# Reading a nanobody interface on a NifU-family protein

A proline at the start of a helix is the landmark of this binding site, and in the starting model both framework and loop residues of a nanobody gathered around it. It belongs to the target, a NifU-family FeS assembly protein of the SUF system.

Target sequence: MDMYQENILDHYKHPRNKGKIEGADFQHREPNPLCGDVVEIYVKMADGKVVDLKWEGSGCAISQASASILYENLLGKTEDELNVLNVEKVLELLQTEVNPARMKCATLGLVALQKALQGQK

Starting nanobody (VHH) sequence: EVQLVESGGGLVQPGGSLTLSCAASGFSISNFDLAWYRQAPGKKRELVAYIFWEGLPMYMDSVKGRFTISRDNAKNSVYLQMNSLRAEDTAVYYCAAGLDRDGDDEEYWGQGTLVTVSS

Co-folded model of the target and the binder:
């Protein structure tokens, strides 16, 4: 098992920042209705920066690990820095090829964040 | 028979534009996410743009602001509008469709269309 597969498995088995935030500034639950995966993100802001971030979810290893990996990198970021996150950043963080059929899984956490910032709950 | 067929590739000068089309037959794209990938000679195939079944597009940084992916479920087609083309965009462009079925994925690929950006 190479180092990148080990990191994905680690984040799947030991997800970072799991939980909820009461009174989060941004919150959104993003299901994948075709496969049943889900990610719900909670973001607390202070002084224009992320000061706390939690998430809940269930689903395949890729969807849950990618959310864990993406979200642990967001503490201290401004809303503008969050708004420029894209699929390329997710693929960089996963450090593996993602096929068309798995891209929805891989980006579920990104989409949940994007929609939370737009105020969709 | 399931098919994705790309068209619209060709030779174009730097700064020019092309529209790629991809027509699906043998299945409905309505529940599929759709993507364009490209492969330059001697390089790995790479994602260019992705559009979810709901219509949300995503782009790699190298093409963001220059390329636009769109889908038309009624015509069973996906498109890539390519503007401000550069020599580095020269590649075979592939249309792809993906459906994540819980434990039983479906994935289809087109045959590719060549885009050459050259003076």
């Amino acid at each position: 098992m190479d180092m990148y597969q080990e990191n994905i498995l680690d984040h799947y088995k030991h997800p970072r920042n799991k939980g909820k935030i009461e009174g989060a500034d941004f919150q959104h639950r993003e299901p994948n209705p075709l496969c049943g995966d889900v990610v719900e993100i909670y973001v607390k802001m202070a002084d224009g920066k992320v000061v706390d971030l939690k998430w809940e979810g269930s689903g395949c290893a890729i969807s849950q690990a990618s959310a864990s990996i993406l979200y642990e990198n967001l503490l201290g970021k401004t809303e503008d820095e969050l708004n420029v996150l894209n699929v390329e950043k997710v693929l960089e963080l996963l450090q593996t090829e993602v096929n068309p059929a798995r891209m929805k899984c891989a980006t579920l956490g990104l989409v949940a964040l994007q929609k939370a910032l737009q105020g969709q709950k | 028979e399931v098919q994705l067929v790309e068209s619209g590739g060709g030779l174009v000068q730097p700064g020019g534009s092309l529209t790629l089309s991809c027509a699906a037959s043998g299945f409905s794209i309505s529940n599929f996410d759709l993507a364009w990938y490209r492969q330059a000679p001697g390089k790995k195939r790479e994602l260019v743009a992705y559009i979810f079944w709901e219509g949300l597009p995503m782009y790699m940084d190298s093409v963001k602001g220059r390329f636009t992916i769109s889908r038309d479920n009624a015509k069973n087609s996906v498109y890539l509008q390519m503007n401000s083309l550069r020599a580095e965009d020269t590649a075979v462009y592939y249309c792809a469709a993906g459906l994540d079925r819980d434990g039983d994925d479906e994935e289809y690929w087109g045959q590719g269309t060549l885009v050459t950006v050259s003076s």

All structures were computed, and the effect of each edit was inferred from the predicted interface rather than measured. Each candidate was made from the current lead and ranked against it. Residues are numbered sequentially along each chain, without an antibody numbering scheme.

## 1. D33->N

The D33->N variant, edited in CDR1, was predicted to bind better than the starting design and became the current lead. Aspartate had only grazed target K104, and asparagine lightly touched P100, A101 and K104. Binder N31 gained packing on target L34, while binder Y37 lost a hydrogen bond to the target's V98 backbone. These small shifts did not clearly explain the gain.

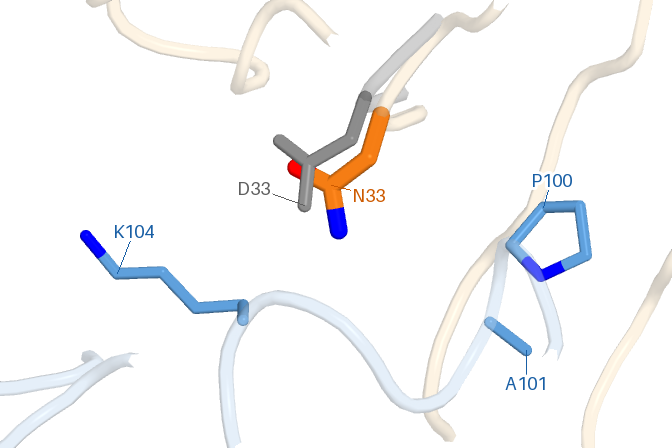
D33->N beside target P100, A101 and K104, with the old side chain gray, the new one orange and target residues blue. The close-ups each come from a single predicted structure, whose polar contacts are dashed; the text goes by what most predictions agree on, which may be fewer bonds.

## 2. L56->I

With L56->I in CDR2, the binder was predicted to grip the target less well. Leucine had rested against target V111, but the variant could not be placed reliably. Isoleucine branches closer to the backbone and may have fitted this spot poorly. L56 stayed.

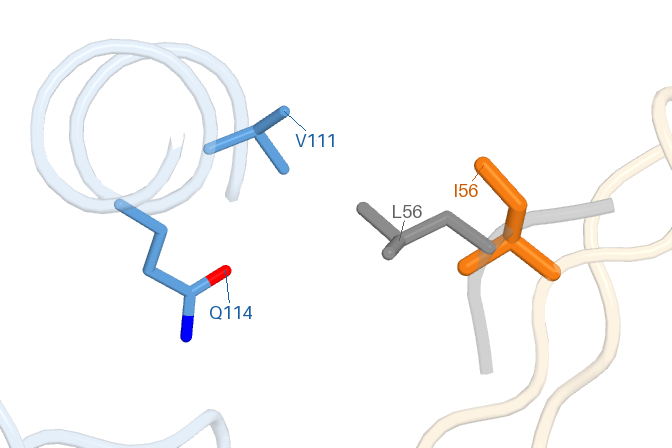
L56->I with target V111 and Q114.

## 3. Y50->G

The computed verdict on Y50->G was a probable large loss in affinity. This CDR2 tyrosine had lain against target P100 and M103 and hydrogen-bonded to the P100 backbone. The glycine variant gave no dependable pose, but removing the ring presumably left a hollow in the middle of the interface. Y50 was retained.

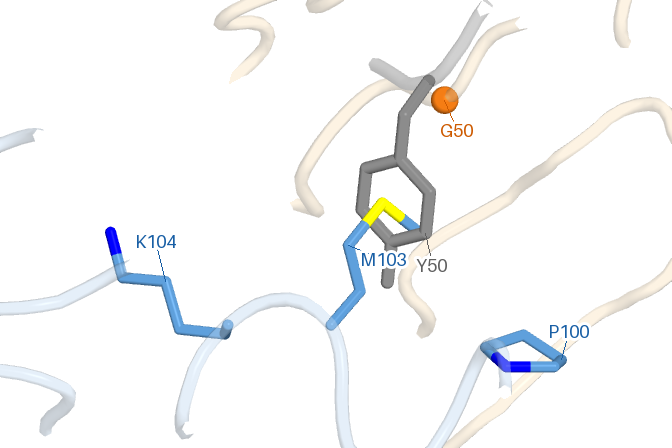
Y50->G with target P100, M103 and K104.

## 4. D100->Y

In the model, the D100->Y variant looked like a better binder than the current lead, and it was carried forward. The CDR3 aspartate had sat near another negative charge, target D37. Tyrosine instead nestled against target C35, C60, R102 and C105. Binder Y50 also gained a hydrogen bond to the target's K104 backbone, and binder L99 met target L34. Relief of repulsion, added packing or both could have helped.

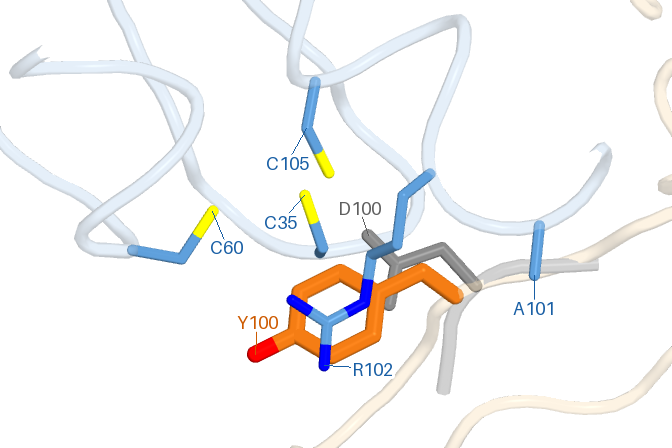
D100->Y among target C35, C60, A101, R102 and C105.

## 5. M58->I

With M58->I in CDR2, the predicted grip weakened, so methionine stayed. It had reached target V87, T107 and L110, whereas isoleucine touched V87 and M103. Binder F52 and L56 also came away from target V111. A long, flexible side chain seemed to suit this helical surface better than a branched one.

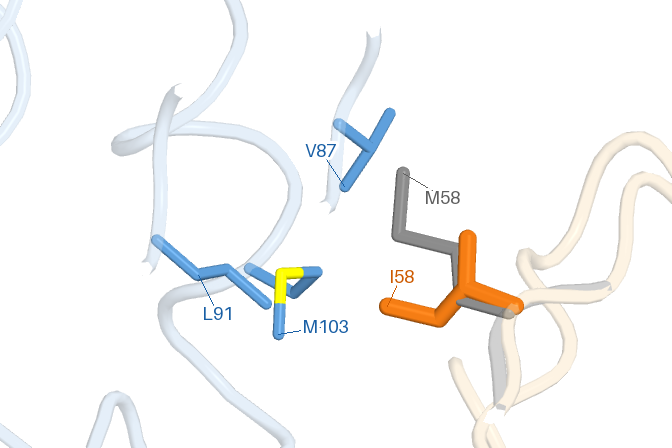
M58->I with target V87, L91 and M103, the old binder laid onto the new pose.

## 6. N31->D and W53->Y

The prediction for N31->D with W53->Y was a probable gain in affinity, and both entered the current lead. In CDR1, position 31 loosened its contact with target L34. In CDR2, tryptophan had covered target P33 and L34, while tyrosine lay against L34 and K104. Binder N33 also settled against K104. Closer engagement of that lysine may have helped, but neither edit was tested alone.

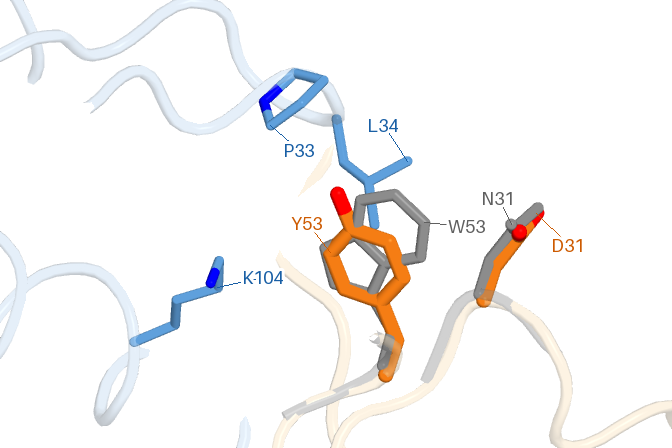
W53->Y and N31->D with target P33, L34 and K104.

## 7. E107->N

The E107->N variant was predicted to bind neither better nor worse than the current lead and was set aside. This CDR3 position traded packing on target P100 for contact with N99 and A101, including a hydrogen bond to the A101 backbone. Binder D105 gained a hydrogen bond to target N99. The new interactions apparently did no more than replace the old.

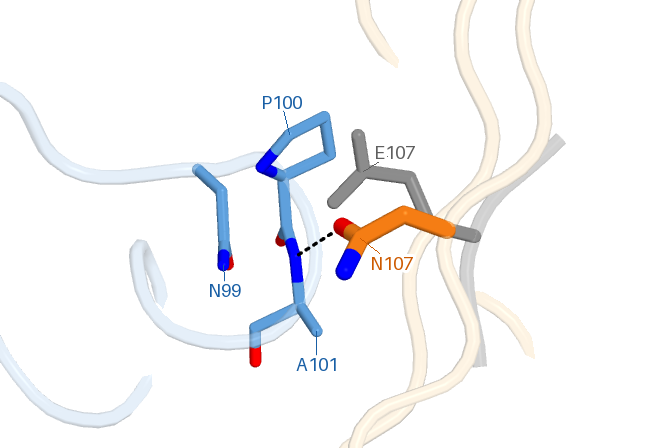
E107->N with target N99, P100 and A101.

## 8. L99->Y and E106->D

With L99->Y and E106->D in CDR3, the binder was predicted to grip far worse, and neither edit was kept. Position 99 still leaned on target L34, and position 106 still skimmed A101. Elsewhere, binder N33 and Y53 lost their packing on target K104, as did binder E107 on P100, although binder Y37 regained its bond to V98. The bulkier ring may have disturbed neighboring loops, but the two edits could not be separated.

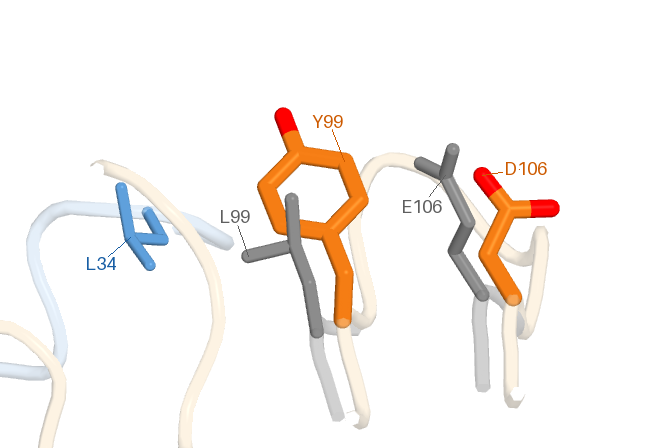
L99->Y and E106->D with target L34.

## 9. Y100->R

For Y100->R, the model suggested no real difference in affinity, and tyrosine stayed. Arginine gave up the target's cysteines and lay against R102 despite their shared positive charge, while binder M58 picked up target L110. This tolerance hinted that candidate 4 owed more to removing aspartate than to adding an aromatic ring.

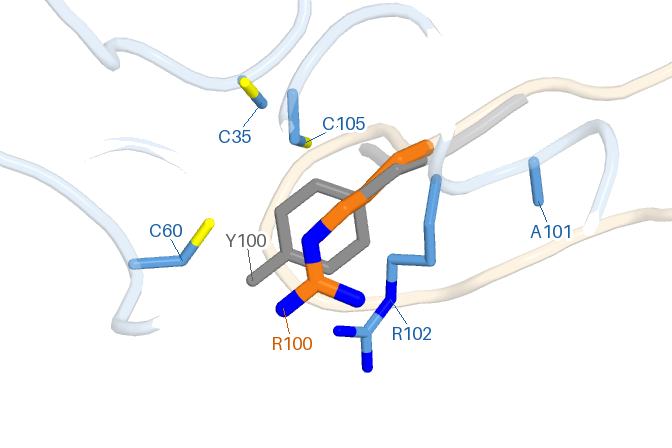
Y100->R with target C35, C60, A101, R102 and C105.

## 10. F52->D and E107->N

The variant combining F52->D and E107->N was modelled as a better binder and became the current lead. Phenylalanine in CDR2 had rested on target K104 and V111, whereas aspartate formed a salt bridge with K104. Binder N107 again left target P100 for N99 and the A101 backbone. Binder M58 gained contact with target L110, while binder Y50 lost its hydrogen bond to P100 and binder M60 its contact with L91.

Because E107->N alone had made little difference to the same lead, the new charge pair was the likelier source of the gain, though the edits may have cooperated.

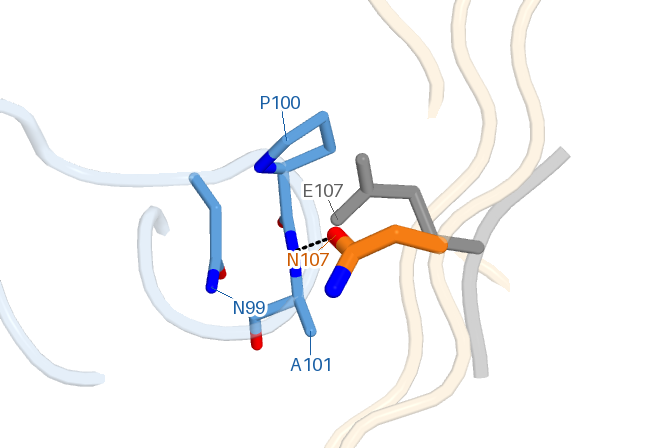
E107->N with target N99, P100 and A101.

## 11. Y50->T

With Y50->T, the predicted grip was far weaker, and the edit was dropped. Tyrosine had still been packed against target M103, and no trustworthy pose emerged for threonine. As with glycine, lost bulk was a plausible cause: threonine has a hydroxyl but lacks the ring's reach.

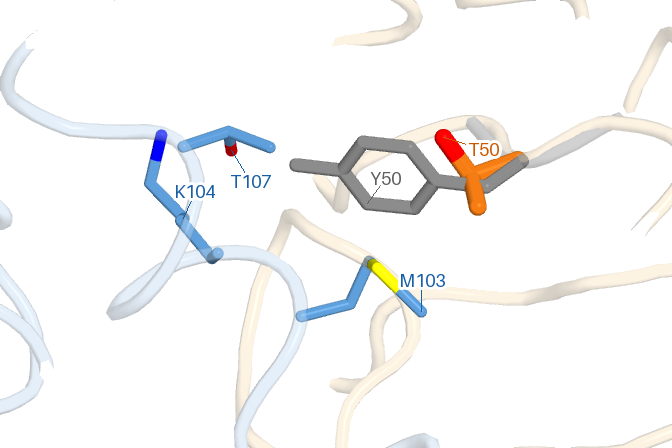
Y50->T with target M103, K104 and T107, the variant laid onto the earlier design's pose.

## 12. Y50->A and D105->S

The computed reading of Y50->A with D105->S was a probable steep fall in affinity, so the current lead stood. Alanine contacted target P33 in place of M103, and binder M58 left target L110. In CDR3, D105 had offered a salt bridge to target R102, a hydrogen bond to N99 and packing on A101 and R102; serine merely brushed the last two. Earlier results at position 50 suggested that shrinking it could suffice for the loss, leaving the cost of serine unknown.

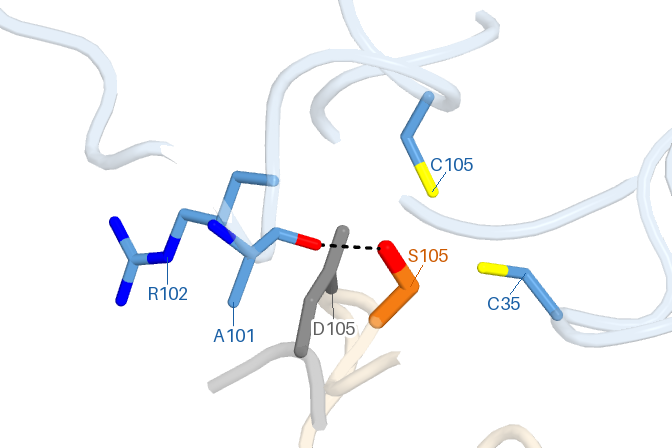
D105->S with target C35, A101, R102 and C105, the old binder laid onto the new pose.

## 13. Y100->I and D105->Y

The variant with Y100->I and D105->Y looked like a far worse binder in the model and was discarded. Isoleucine touched target C35 and A101 but gave up C60, R102 and C105. Tyrosine at 105 kept its packing without the salt bridge to target R102 or the hydrogen bond to N99. The pose also shifted, bringing binder N33 onto target P100 and easing binder D31 off L34. Losing the charge pair may have mattered, but either edit could have been responsible.

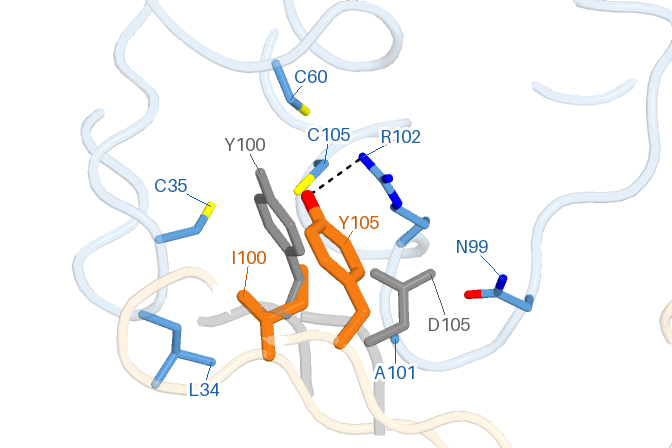
Y100->I and D105->Y with target L34, C35, C60, N99, A101, R102 and C105.

## 14. N107->D

With N107->D, the binder was expected to grip about as well as before, so asparagine remained. Aspartate preserved the bond to the target's A101 backbone, added one to N99 and extended its packing to P100 and A101. Binder Y53 lost its packing on target K104. A richer set of local contacts did not translate into a higher ranking.

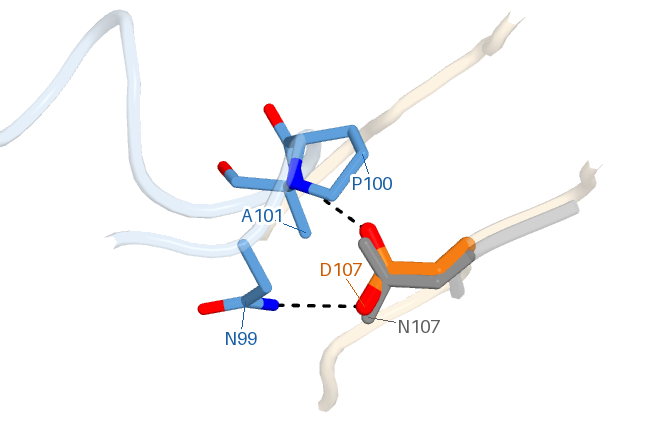
N107->D with target N99, P100 and A101.

## 15. N107->S

The prediction for N107->S was probably no real change in affinity, and it was not adopted. Serine leaned on target P100 instead of N99, and binder Y53 again slipped off target K104. Serine, aspartate and asparagine all bonded to the target's A101 backbone, which may explain their similar rankings.

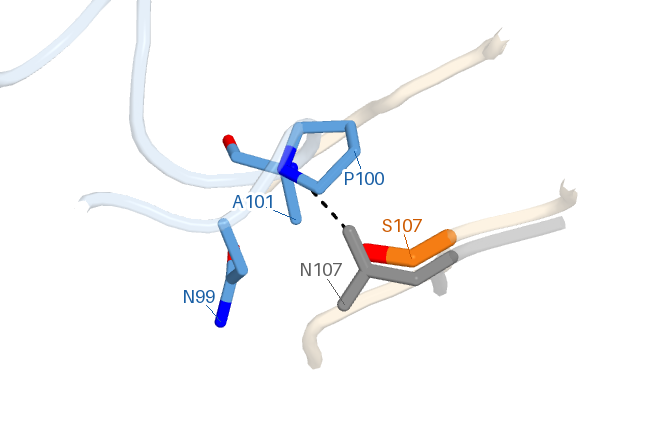
N107->S with target N99, P100 and A101.

## 16. Y100->R

Tried on the updated lead, Y100->R was modelled as neither a better nor a worse binder. Arginine again exchanged the cysteine contacts for a place beside target R102. Binder Y37 gained its bond to the target's V98 backbone, while binder D31 and Y53 lost packing on L34 and K104, respectively. Tyrosine stayed, though its cysteine contacts appeared dispensable.

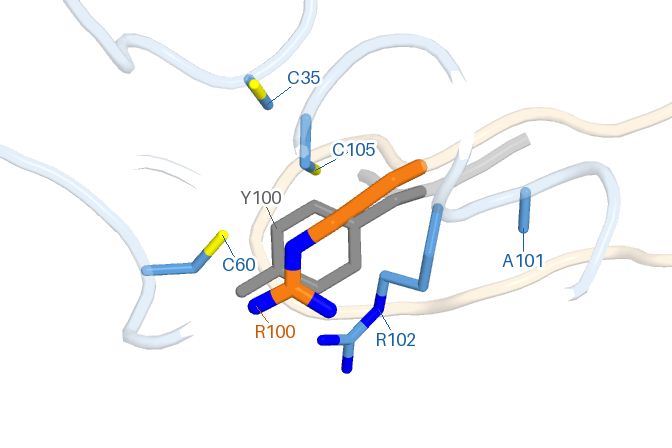
Y100->R among target C35, C60, A101, R102 and C105.

## 17. N33->M and L99->D

With N33->M and L99->D, the computed grip was much poorer, and both were rejected. Methionine pressed against target M103 and K104, where asparagine had made only glancing contacts, and binder Y37 regained its bond to V98. Leucine had skimmed target L34 and A101, while aspartate skimmed only A101. The contacts did not explain so large a loss; crowding at 33 or a poorly solvated charge at 99 were possibilities.

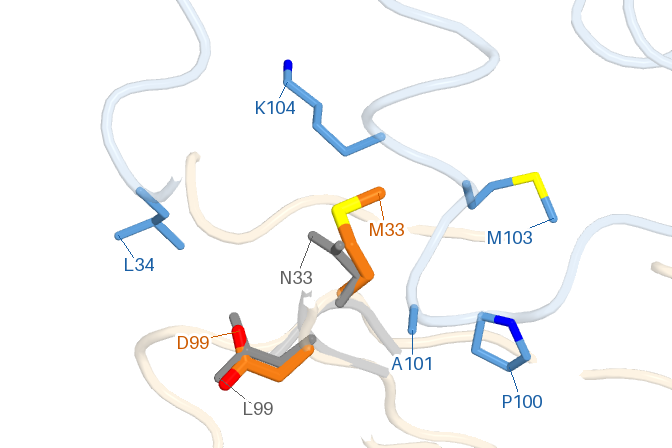
N33->M and L99->D with target L34, P100, A101, M103 and K104.

## 18. E54->D

The model's reading of E54->D in CDR2 was probably no real difference in affinity, and glutamate stayed. It had formed a salt bridge with target K104 while sitting near the like-charged E30. The shorter aspartate made no steady contact, and binder Y53 lost its packing on K104. Giving up an attraction and a repulsion together may have balanced out.

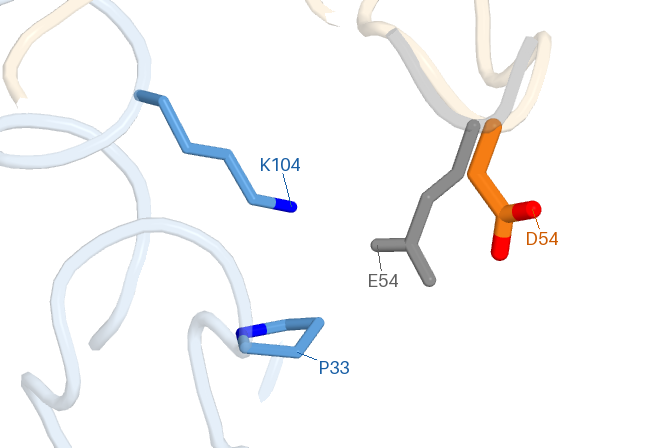
E54->D with target P33 and K104.

## 19. D52->E

The D52->E variant was predicted to bind on a par with the current lead and was not carried forward. Glutamate kept the salt bridge to target K104 and added packing there, but approached the negative E30. Binder E54 moved away from E30, and binder Y53 and M58 lost packing on target K104 and L110, respectively. Either acid seemed able to serve the lysine.

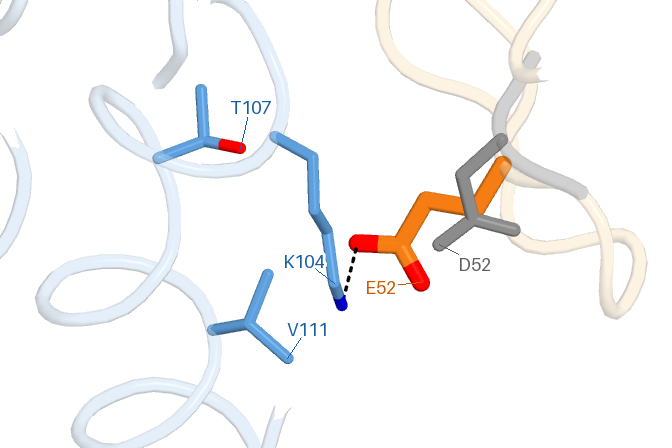
D52->E with target K104.

## The resulting design and the target's preferences

Candidate 10 was the best overall, ranking far above the start with a confidently predicted interface. It carried N31->D, D33->N, F52->D, W53->Y, D100->Y and E107->N.

Final sequence: EVQLVESGGGLVQPGGSLTLSCAASGFSISDFNLAWYRQAPGKKRELVAYIDYEGLPMYMDSVKGRFTISRDNAKNSVYLQMNSLRAEDTAVYYCAAGLYRDGDDENYWGQGTLVTVSS

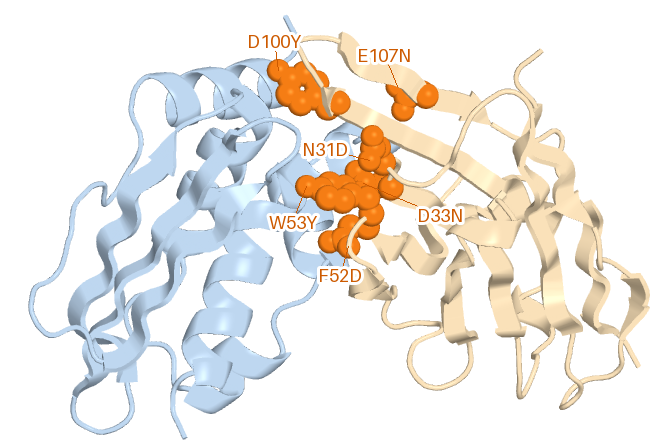
The whole final complex, with the target pale blue, the binder pale orange and side chains that differ from the start as orange spheres.

The predictions favored a well-filled center, with binder Y37, A96 and W109 around target P100, and binder L47 and Y50 against M103. Of these, only Y50 was varied, and every candidate that shrank it fared far worse. Nearby, leucine at binder 56 and methionine at 58 suited the target's helical surface better than isoleucine.

Around that center, the predictions favored acids facing the target's basic residues: aspartate or glutamate at binder 52 for K104 and, on evidence from paired edits only, aspartate at 105 for R102. Asparagine was preferred to aspartate at binder 33, and D31 with Y53 was favored as a pair beside target L34. Binder position 100 accepted tyrosine or arginine, 54 either acid, and 107 several polar side chains.

The predictions argued against small residues at binder 50, isoleucine at 56 or 58, and aspartate at 100 near target D37. They also counseled caution in replacing binder L99 or D105, since every candidate that did so ranked far lower, although each carried a second edit.